Student: The target is the large ribosomal RNA subunit accumulation protein YceD from Tolumonas, possibly just one domain: MQKVKLPIKIDPVRCAAKRLDYQGIVEAKHMPRLAESSKRIVGDIEATLSLFTDAQGLVVLQGTAEVTLIVECQRCSGEFEYHCKAAFSYTPLLKNTIEDELPESYELVELDENGEFDLNELLEDELILSMPIVAMHPEDECPMAGAQMTWGEINPADERPNPFAVLTSLKRK

The starting binder is this nanobody: QVQLVESGGALVQPGGSLRLSCAASGFLFIYARSRWYRQAPGKEREWVAGMRRFSGSTSYEDSVKGRFTISRDDARNTVYLQMNSLKPEDTAVYYCNVRRKPSYWGQGTQVTVSS

Co-folded model of the target and the binder:
């Protein structure tokens, strides 16, 4: 059974008025920045999207993205599969949007002149942000597992991977 | 600690140009969605331009398209707003913003377009 390809451009206001849900794929060829951030992308990106109006009257794009990447283990230099998963909530920037009144969990996305945003760019950004800063095999799968364990080496997925140790942490909410 | 510092605001004549800067500390702009807003006296703050993470794809409010350009210098960790063909309607305090849960704002820089 072929999976449904997701649209490249989405009108979030119209889709939320219809309470649309999407489940499908984005082809890996549309993810060049993700490909550069890994050794390669395996297969396609799988995504779900729900568009609706929340209880405060905000238009919301809520969803998930998943992809399998080949990454290099920073401990042993061997390649392994990393199952990258992201969850996100966005609200479109509209004329009446007041930035400081938006729920902290919502990201803000700008619309083009047709009232649409680019889904491929949004999903790619979210997947890159979900990648670990330091990729390592699970402890029991790495031939170079050391005796010393540092904070986060056993389960790096418990921490949002980010280069922001000296910067503001980018946290999913 | 995240800080944003805008600079470059000035008094200019109609048709003139300015470049605003927003220098950041505590994070890198390449990992953030950055935006310029402006607020004219007695009006609500309005979005002017935005830049996406990584690729730096840009977007603009209709009234400034073709006149304003947002850009990013990753080596200096600075976002710019190049403003050309300025009009009296562009008179406002301009704010740099990042939304990183919570939103962070600079203190603003005044742009006045007057003959």
């Amino acid at each position: 059974m072929q999976k449904v390809k997701l649209p490249i451009k989405i009108d979030p206001v119209r889709c939320a008025a219809k309470r649309l849900d999407y489940q499908g794929i984005v082809e890996a060829k549309h993810m060049p920045r993700l490909a550069e951030s890994s050794k390669r992308i395996v297969g396609d990106i799988e995504a779900t999207l729900s568009l609706f109006t929340d209880a405060q009257g905000l238009v919301v794009l809520q969803g998930t993205a998943e992809v399998t990447l080949i990454v290099e283990c920073q401990r042993c230099s061997g390649e392994f599969e990393y199952h990258c998963k992201a969850a996100f909530s966005y609200t479109p920037l509209l004329k009446n949007t007041i930035e400081d009144e938006l729920p902290e969990s919502y990201e803000l996305v700008e619309l083009d002149e047709n009232g649409e945003f680019d889904l491929n760019e949004l999903l790619e950004d979210e997947l890159i942000l979900s990648m670990p800063i330091v990729a390592m095999h699970p402890e029991d799968e790495c031939p170079m597992a050391g005796a010393q364990m540092t904070w986060g080496e056993i389960n790096p997925a418990d921490e949002r991977p980010n280069p922001f140790a000296v910067l503001t942490s980018l946290k999913r909410k | 600690q995240v800080q944003l510092v805008e600079s470059g605001g000035a008094l200019v004549q109609p048709g003139g140009s300015l470049r605003l800067s927003c220098a950041a500390s505590g994070f890198l702009f390449i990992y953030a969605r950055s935006r310029w807003y402006r607020q004219a006296p007695g009006k609500e703050r309005e979005w002017v331009a935005g830049m996406r993470r990584f690729s730096g794809s840009t977007s603009y409010e209709d009234s400034v398209k073709g006149r304003f350009t947002i850009s990013r210098d990753d080596a200096r960790n600075t976002v710019y707003l190049q403003m050309n063909s300025l009009k009296p309607e562009d008179t406002a305090v301009y704010y740099c913003n990042v939304r990183r849960k919570p939103s962070y704002w600079g203190q603003g820089t005044q742009v006045t377009v007057s003959s």

Where do they meet?

Tutor: At a largely acidic site that includes target E99, E107, E110, E121 and D125, along with hydrophobic L108, I128 and L129. Numbering is sequential along each chain, with no antibody scheme. Every structure and outcome here comes from computation, not from an assay. Each design is compared with the template, the best so far.

Student: F54 in the binder's CDR2 rests against target R33, D125, I128 and L129. What does F54L do?

Tutor: Computed binding goes down sharply, and no reliable pose emerges. Leucine is hydrophobic too, but its branched shape may fit this patch poorly.

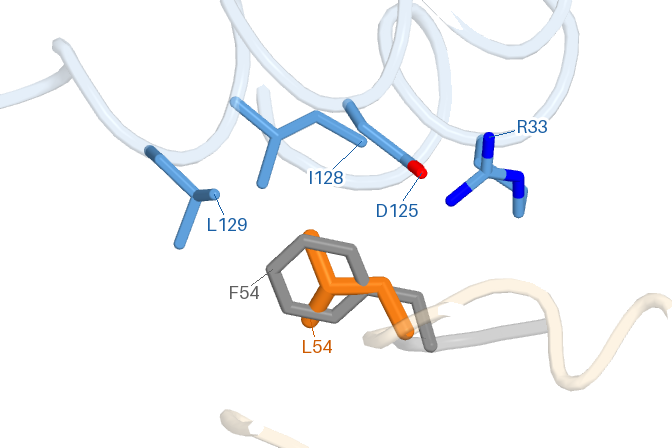
F54L beside target R33, D125, I128 and L129, with the old side chain gray, the new one orange and the target blue. These views use one predicted model apiece and draw its polar contacts as dashes; the text goes by what most predictions agree on, which may be fewer bonds.

Student: And R100G in CDR3? The arginine only grazes target L170.

Tutor: It is predicted to be very harmful, leaving the pose uncertain. That faint contact hardly explains it; perhaps glycine loosens the loop.

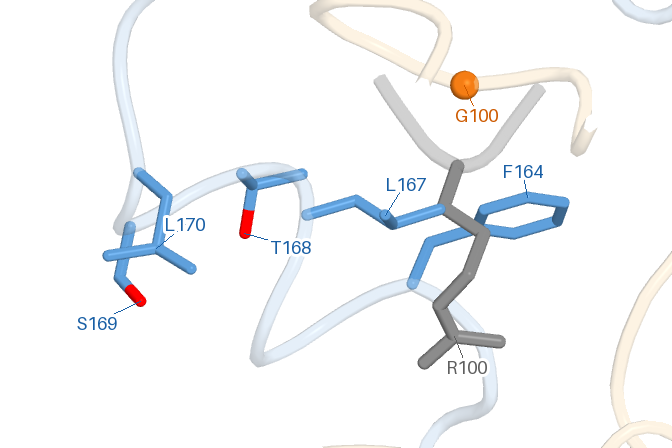
R100G with target F164, L167 and L170.

Student: R53 in CDR2 forms a salt bridge with target E107 and leans on L129. What about R53P?

Tutor: Computed binding goes up substantially, making this the template. The binder shifts, P53 packs against target D125, and binder Y37 loses its hydrogen bond to target E99. A compact residue probably seats better here than a long arginine.

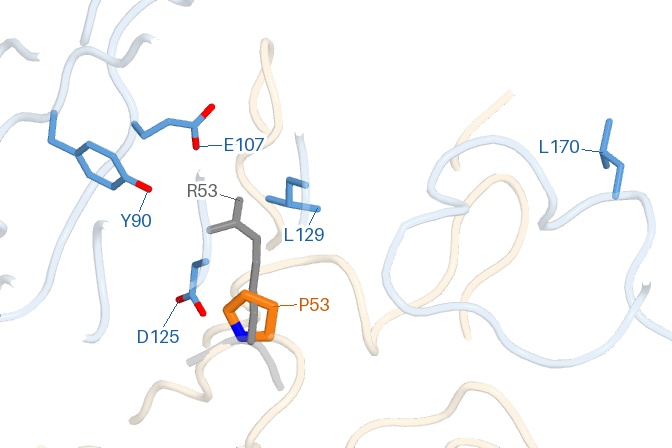
R53P with target E107, D125 and L129.

Student: F27 in CDR1 now has no consistent target contact. How does F27P fare?

Tutor: It is predicted to be very harmful. Proline just brushes target V166, and binder W105 loses its hydrogen bond to target D100. The cause may be indirect, such as a distorted CDR1.

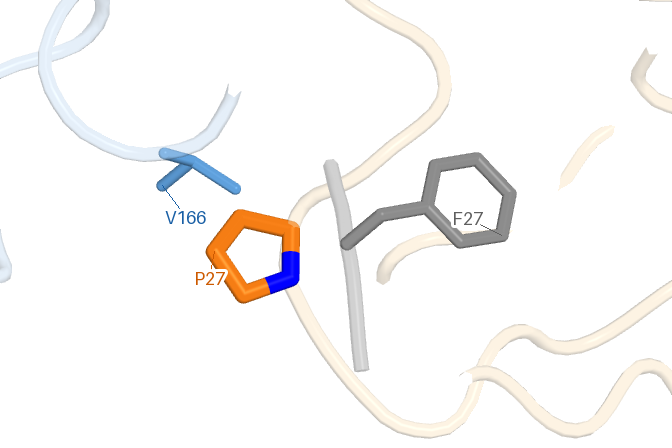
F27P near target V166, with the old binder overlaid on the new pose.

Student: P102 in CDR3 lies against target E104. What comes of P102G?

Tutor: The mutation is predicted to be helpful and joins R53P in the template. G102 makes a backbone-to-backbone hydrogen bond with target E104, binder K101 gains a backbone bond to target E107, and Y37 regains its bond. Glycine's flexibility and the amide hydrogen that proline lacks likely permit this pairing.

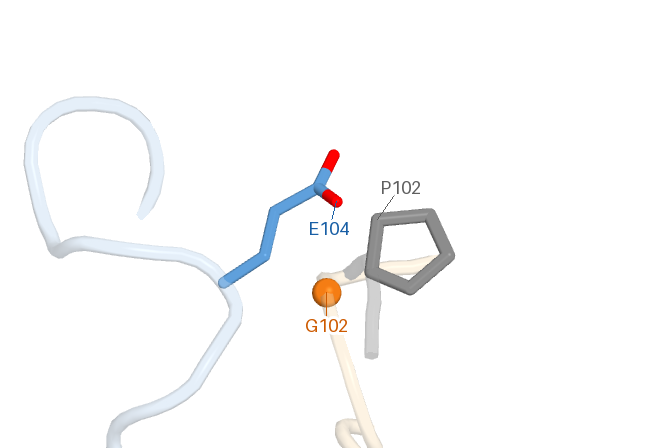
P102G with target E104.

Student: What about S57T in CDR2, where serine hardly reaches target E121?

Tutor: Computed binding is essentially unchanged, so the template stays. Threonine's contact is equally faint, suggesting that the extra methyl adds little.

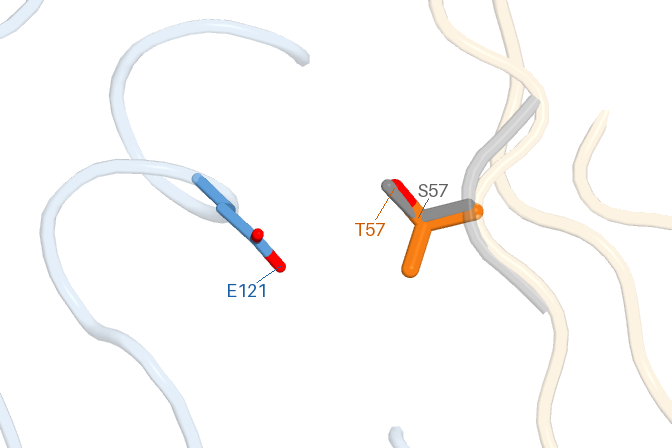
S57T with target E121.

Student: P53 sits against target D125. What happens with P53V?

Tutor: It is predicted to be harmless, without displacing the template. In a shifted pose, valine packs against target D125 and L129 and makes a backbone hydrogen bond to target R33. Compactness, more than proline's ring, seems to matter.

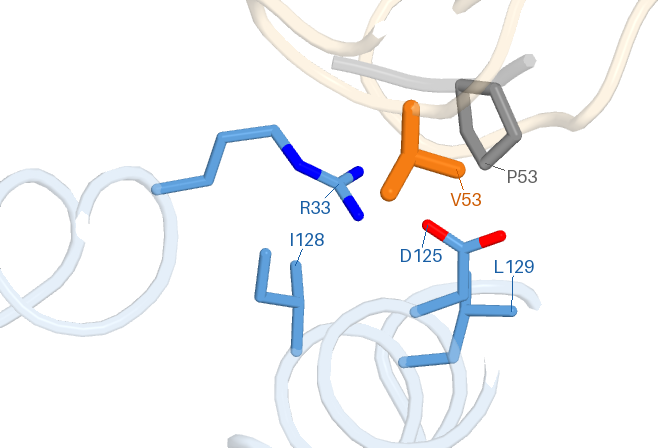
P53V with target R33, D125, I128 and L129.

Student: G102 pairs with the backbone of target E104. And G102N?

Tutor: Computed binding goes down. Asparagine only skims E104, and the backbone bond disappears. It has an amide hydrogen too, so glycine's small size or conformational freedom probably counts.

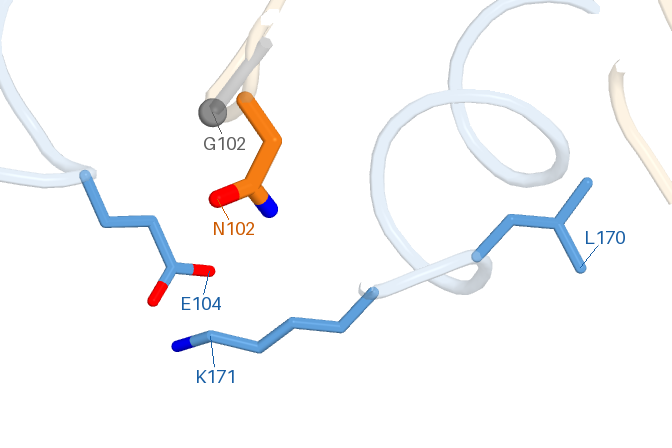
G102N with target E104, L170 and K171.

Student: R99 in CDR3 forms a salt bridge with target E99, touches L102, and hydrogen-bonds to the backbone of E99, P103 and Y106. What does R99Y do?

Tutor: It is predicted to be very harmful. The binder moves, and tyrosine lies against target E107 and L129 instead. It presumably cannot replace arginine's charge and multiple hydrogen-bond donors.

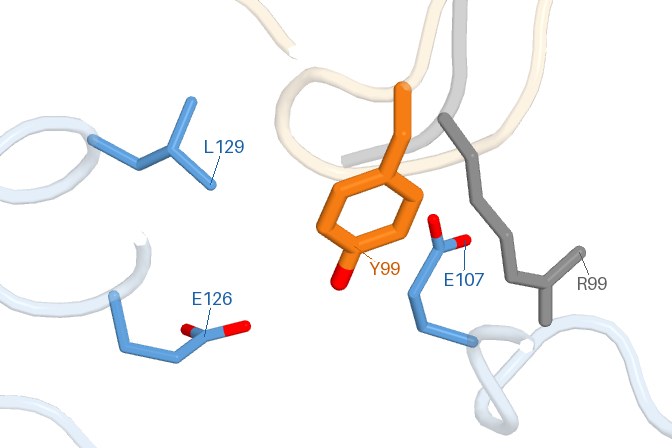
R99Y with target E107, E126 and L129, the old binder overlaid on the new pose.

Student: And R99G, replacing that same arginine and its bonds around target E99?

Tutor: Computed binding again goes down steeply. The pose changes, and glycine scarcely meets target L129. With both large and tiny replacements faring badly, arginine's network is the likely requirement.

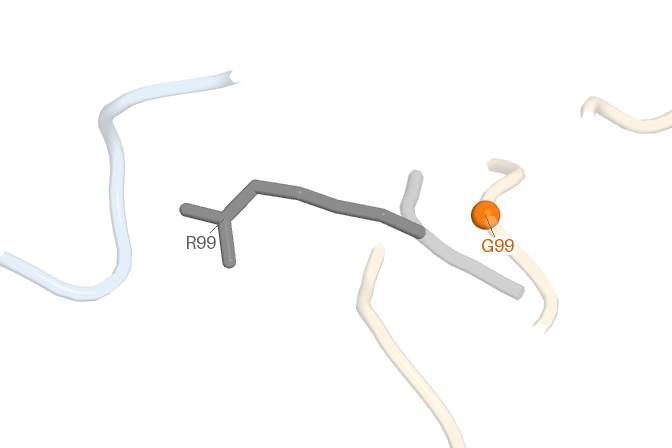
R99G with the old binder overlaid on the new pose and no target residue near enough to draw.

Student: F54 now covers target R33, I128 and L129. What about F54M?

Tutor: Computed binding holds about level, and the template keeps F54. The pose adjusts, with methionine packing against I128. A ring is apparently dispensable. Flexible methionine may adapt where leucine cannot, though the leucine design has a different template.

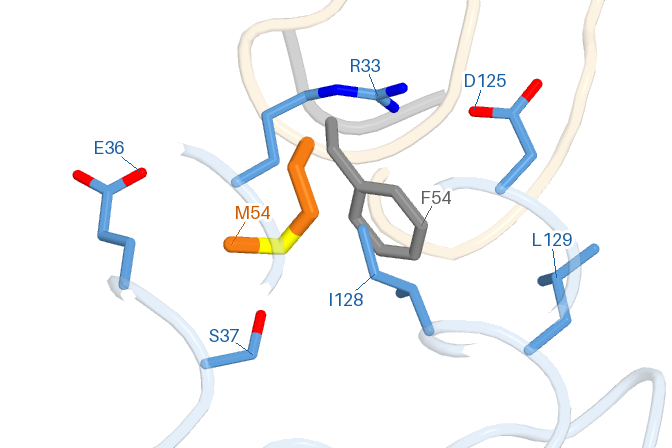
F54M with target R33, D125, I128 and L129.

Student: S59 in CDR2 lightly touches target E110. How does S59H fare?

Tutor: It is predicted to be harmless but is not carried forward. Histidine packs against E110, while binder R52 loses its hydrogen bond to the backbone of target E121. These changes may offset each other.

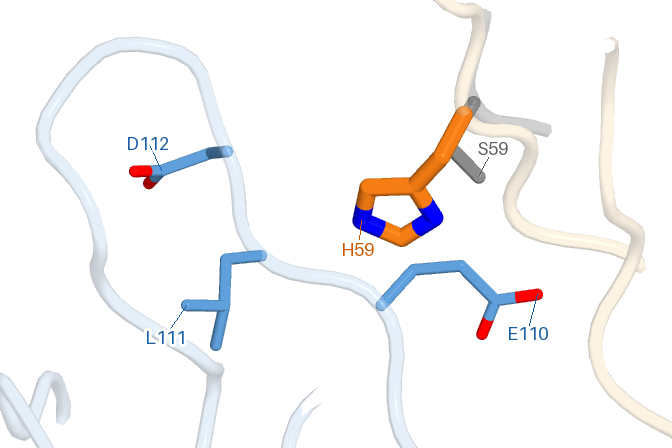
S59H with target E110, L111 and D112.

Student: N97 in CDR3 hydrogen-bonds to target E99. What follows from N97I?

Tutor: Computed binding goes down. Isoleucine still contacts E99, but its side chain cannot donate a hydrogen bond, which probably makes it a poor neighbor for the carboxylate.

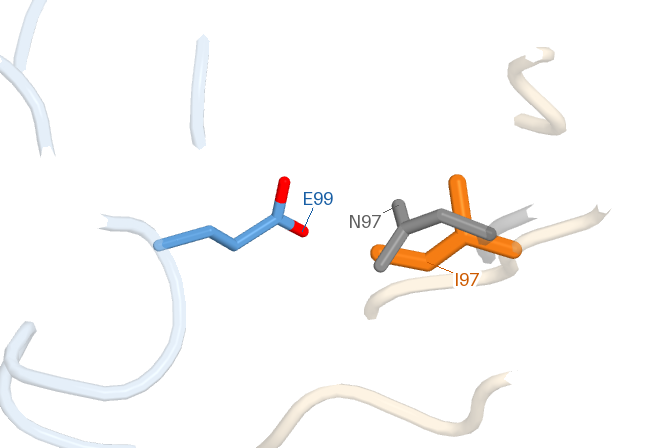
N97I with target E99.

Student: And N97P, in place of that same donor to target E99?

Tutor: That is predicted to be very harmful. The binder shifts, and proline makes no lasting target contact. Besides removing the donor, it may disturb the backbone leading into CDR3.

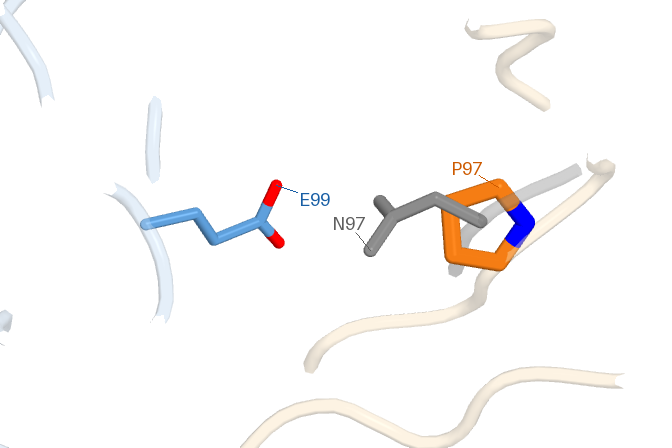
N97P with target E99.

Student: K101 in CDR3 has a backbone hydrogen bond to target E107. What does K101G change?

Tutor: Computed binding barely moves, so the template stands. Glycine keeps the bond, suggesting that the lysine side chain contributes little.

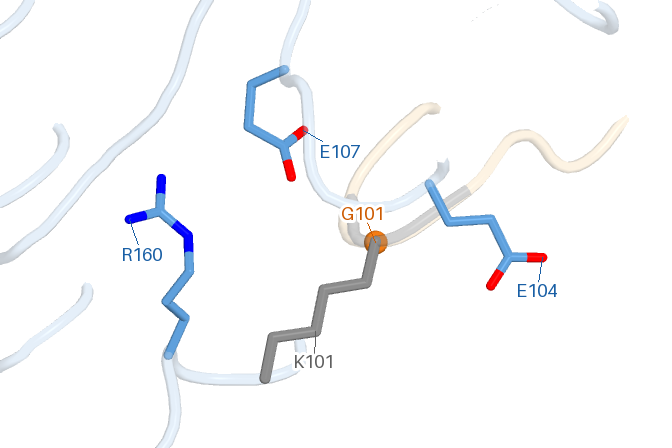
K101G with target E104, E107 and R160.

Student: R35 in CDR1 packs against target L108, hydrogen-bonds to its backbone and forms a salt bridge with E110. What about R35H?

Tutor: Computed binding goes down a long way. Histidine still touches L108 and hydrogen-bonds to E110, but the salt bridge and its backbone bond are gone. Shorter and mostly neutral, it probably cannot do both of arginine's jobs.

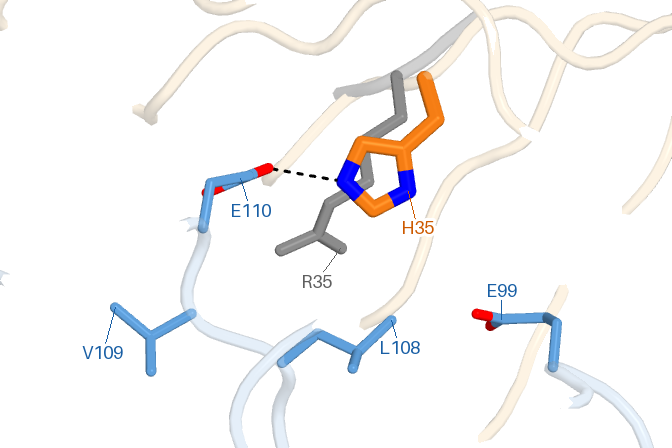
R35H with target E99, L108, V109 and E110.

Student: Which design comes out best overall?

Tutor: The one carrying R53P and P102G, with a confidently modelled interface and far better predicted binding than the start: QVQLVESGGALVQPGGSLRLSCAASGFLFIYARSRWYRQAPGKEREWVAGMRPFSGSTSYEDSVKGRFTISRDDARNTVYLQMNSLKPEDTAVYYCNVRRKGSYWGQGTQVTVSS

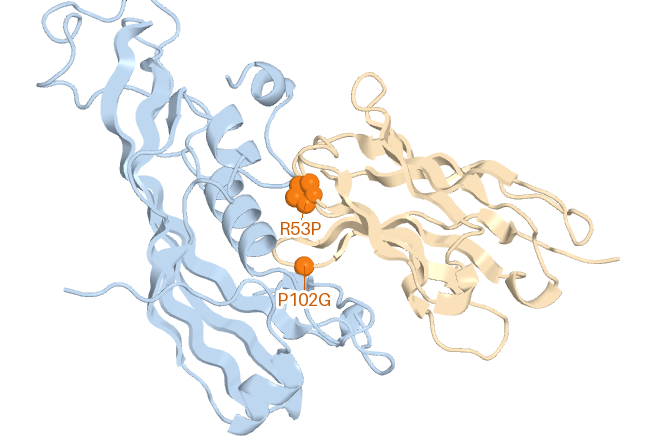
The whole final complex, target pale blue and binder pale orange, with the mutated side chains as orange spheres.

Student: So what does this target want from a binder?

Tutor: The predictions favor arginines at binder positions 35 and 99, each reaching both a carboxylate and target backbone, and a hydrogen-bond donor at 97 facing target E99. Binder Y37, S103 and W105 also surround E99, while binder R33 and R52 form salt bridges, though these go untested.

They also favor compact proline or valine at 53, phenylalanine or methionine at 54 against target I128, and glycine at 102 for backbone pairing with target E104. Positions 57, 59 and 101 tolerate the mutations tried.

They argue against replacing R35 or R99, and against leucine at 54, isoleucine or proline at 97, proline at 27 and glycine at 100. Even a residue that hardly contacts the target can matter, and even on this acidic site, arginine at 53 is best avoided.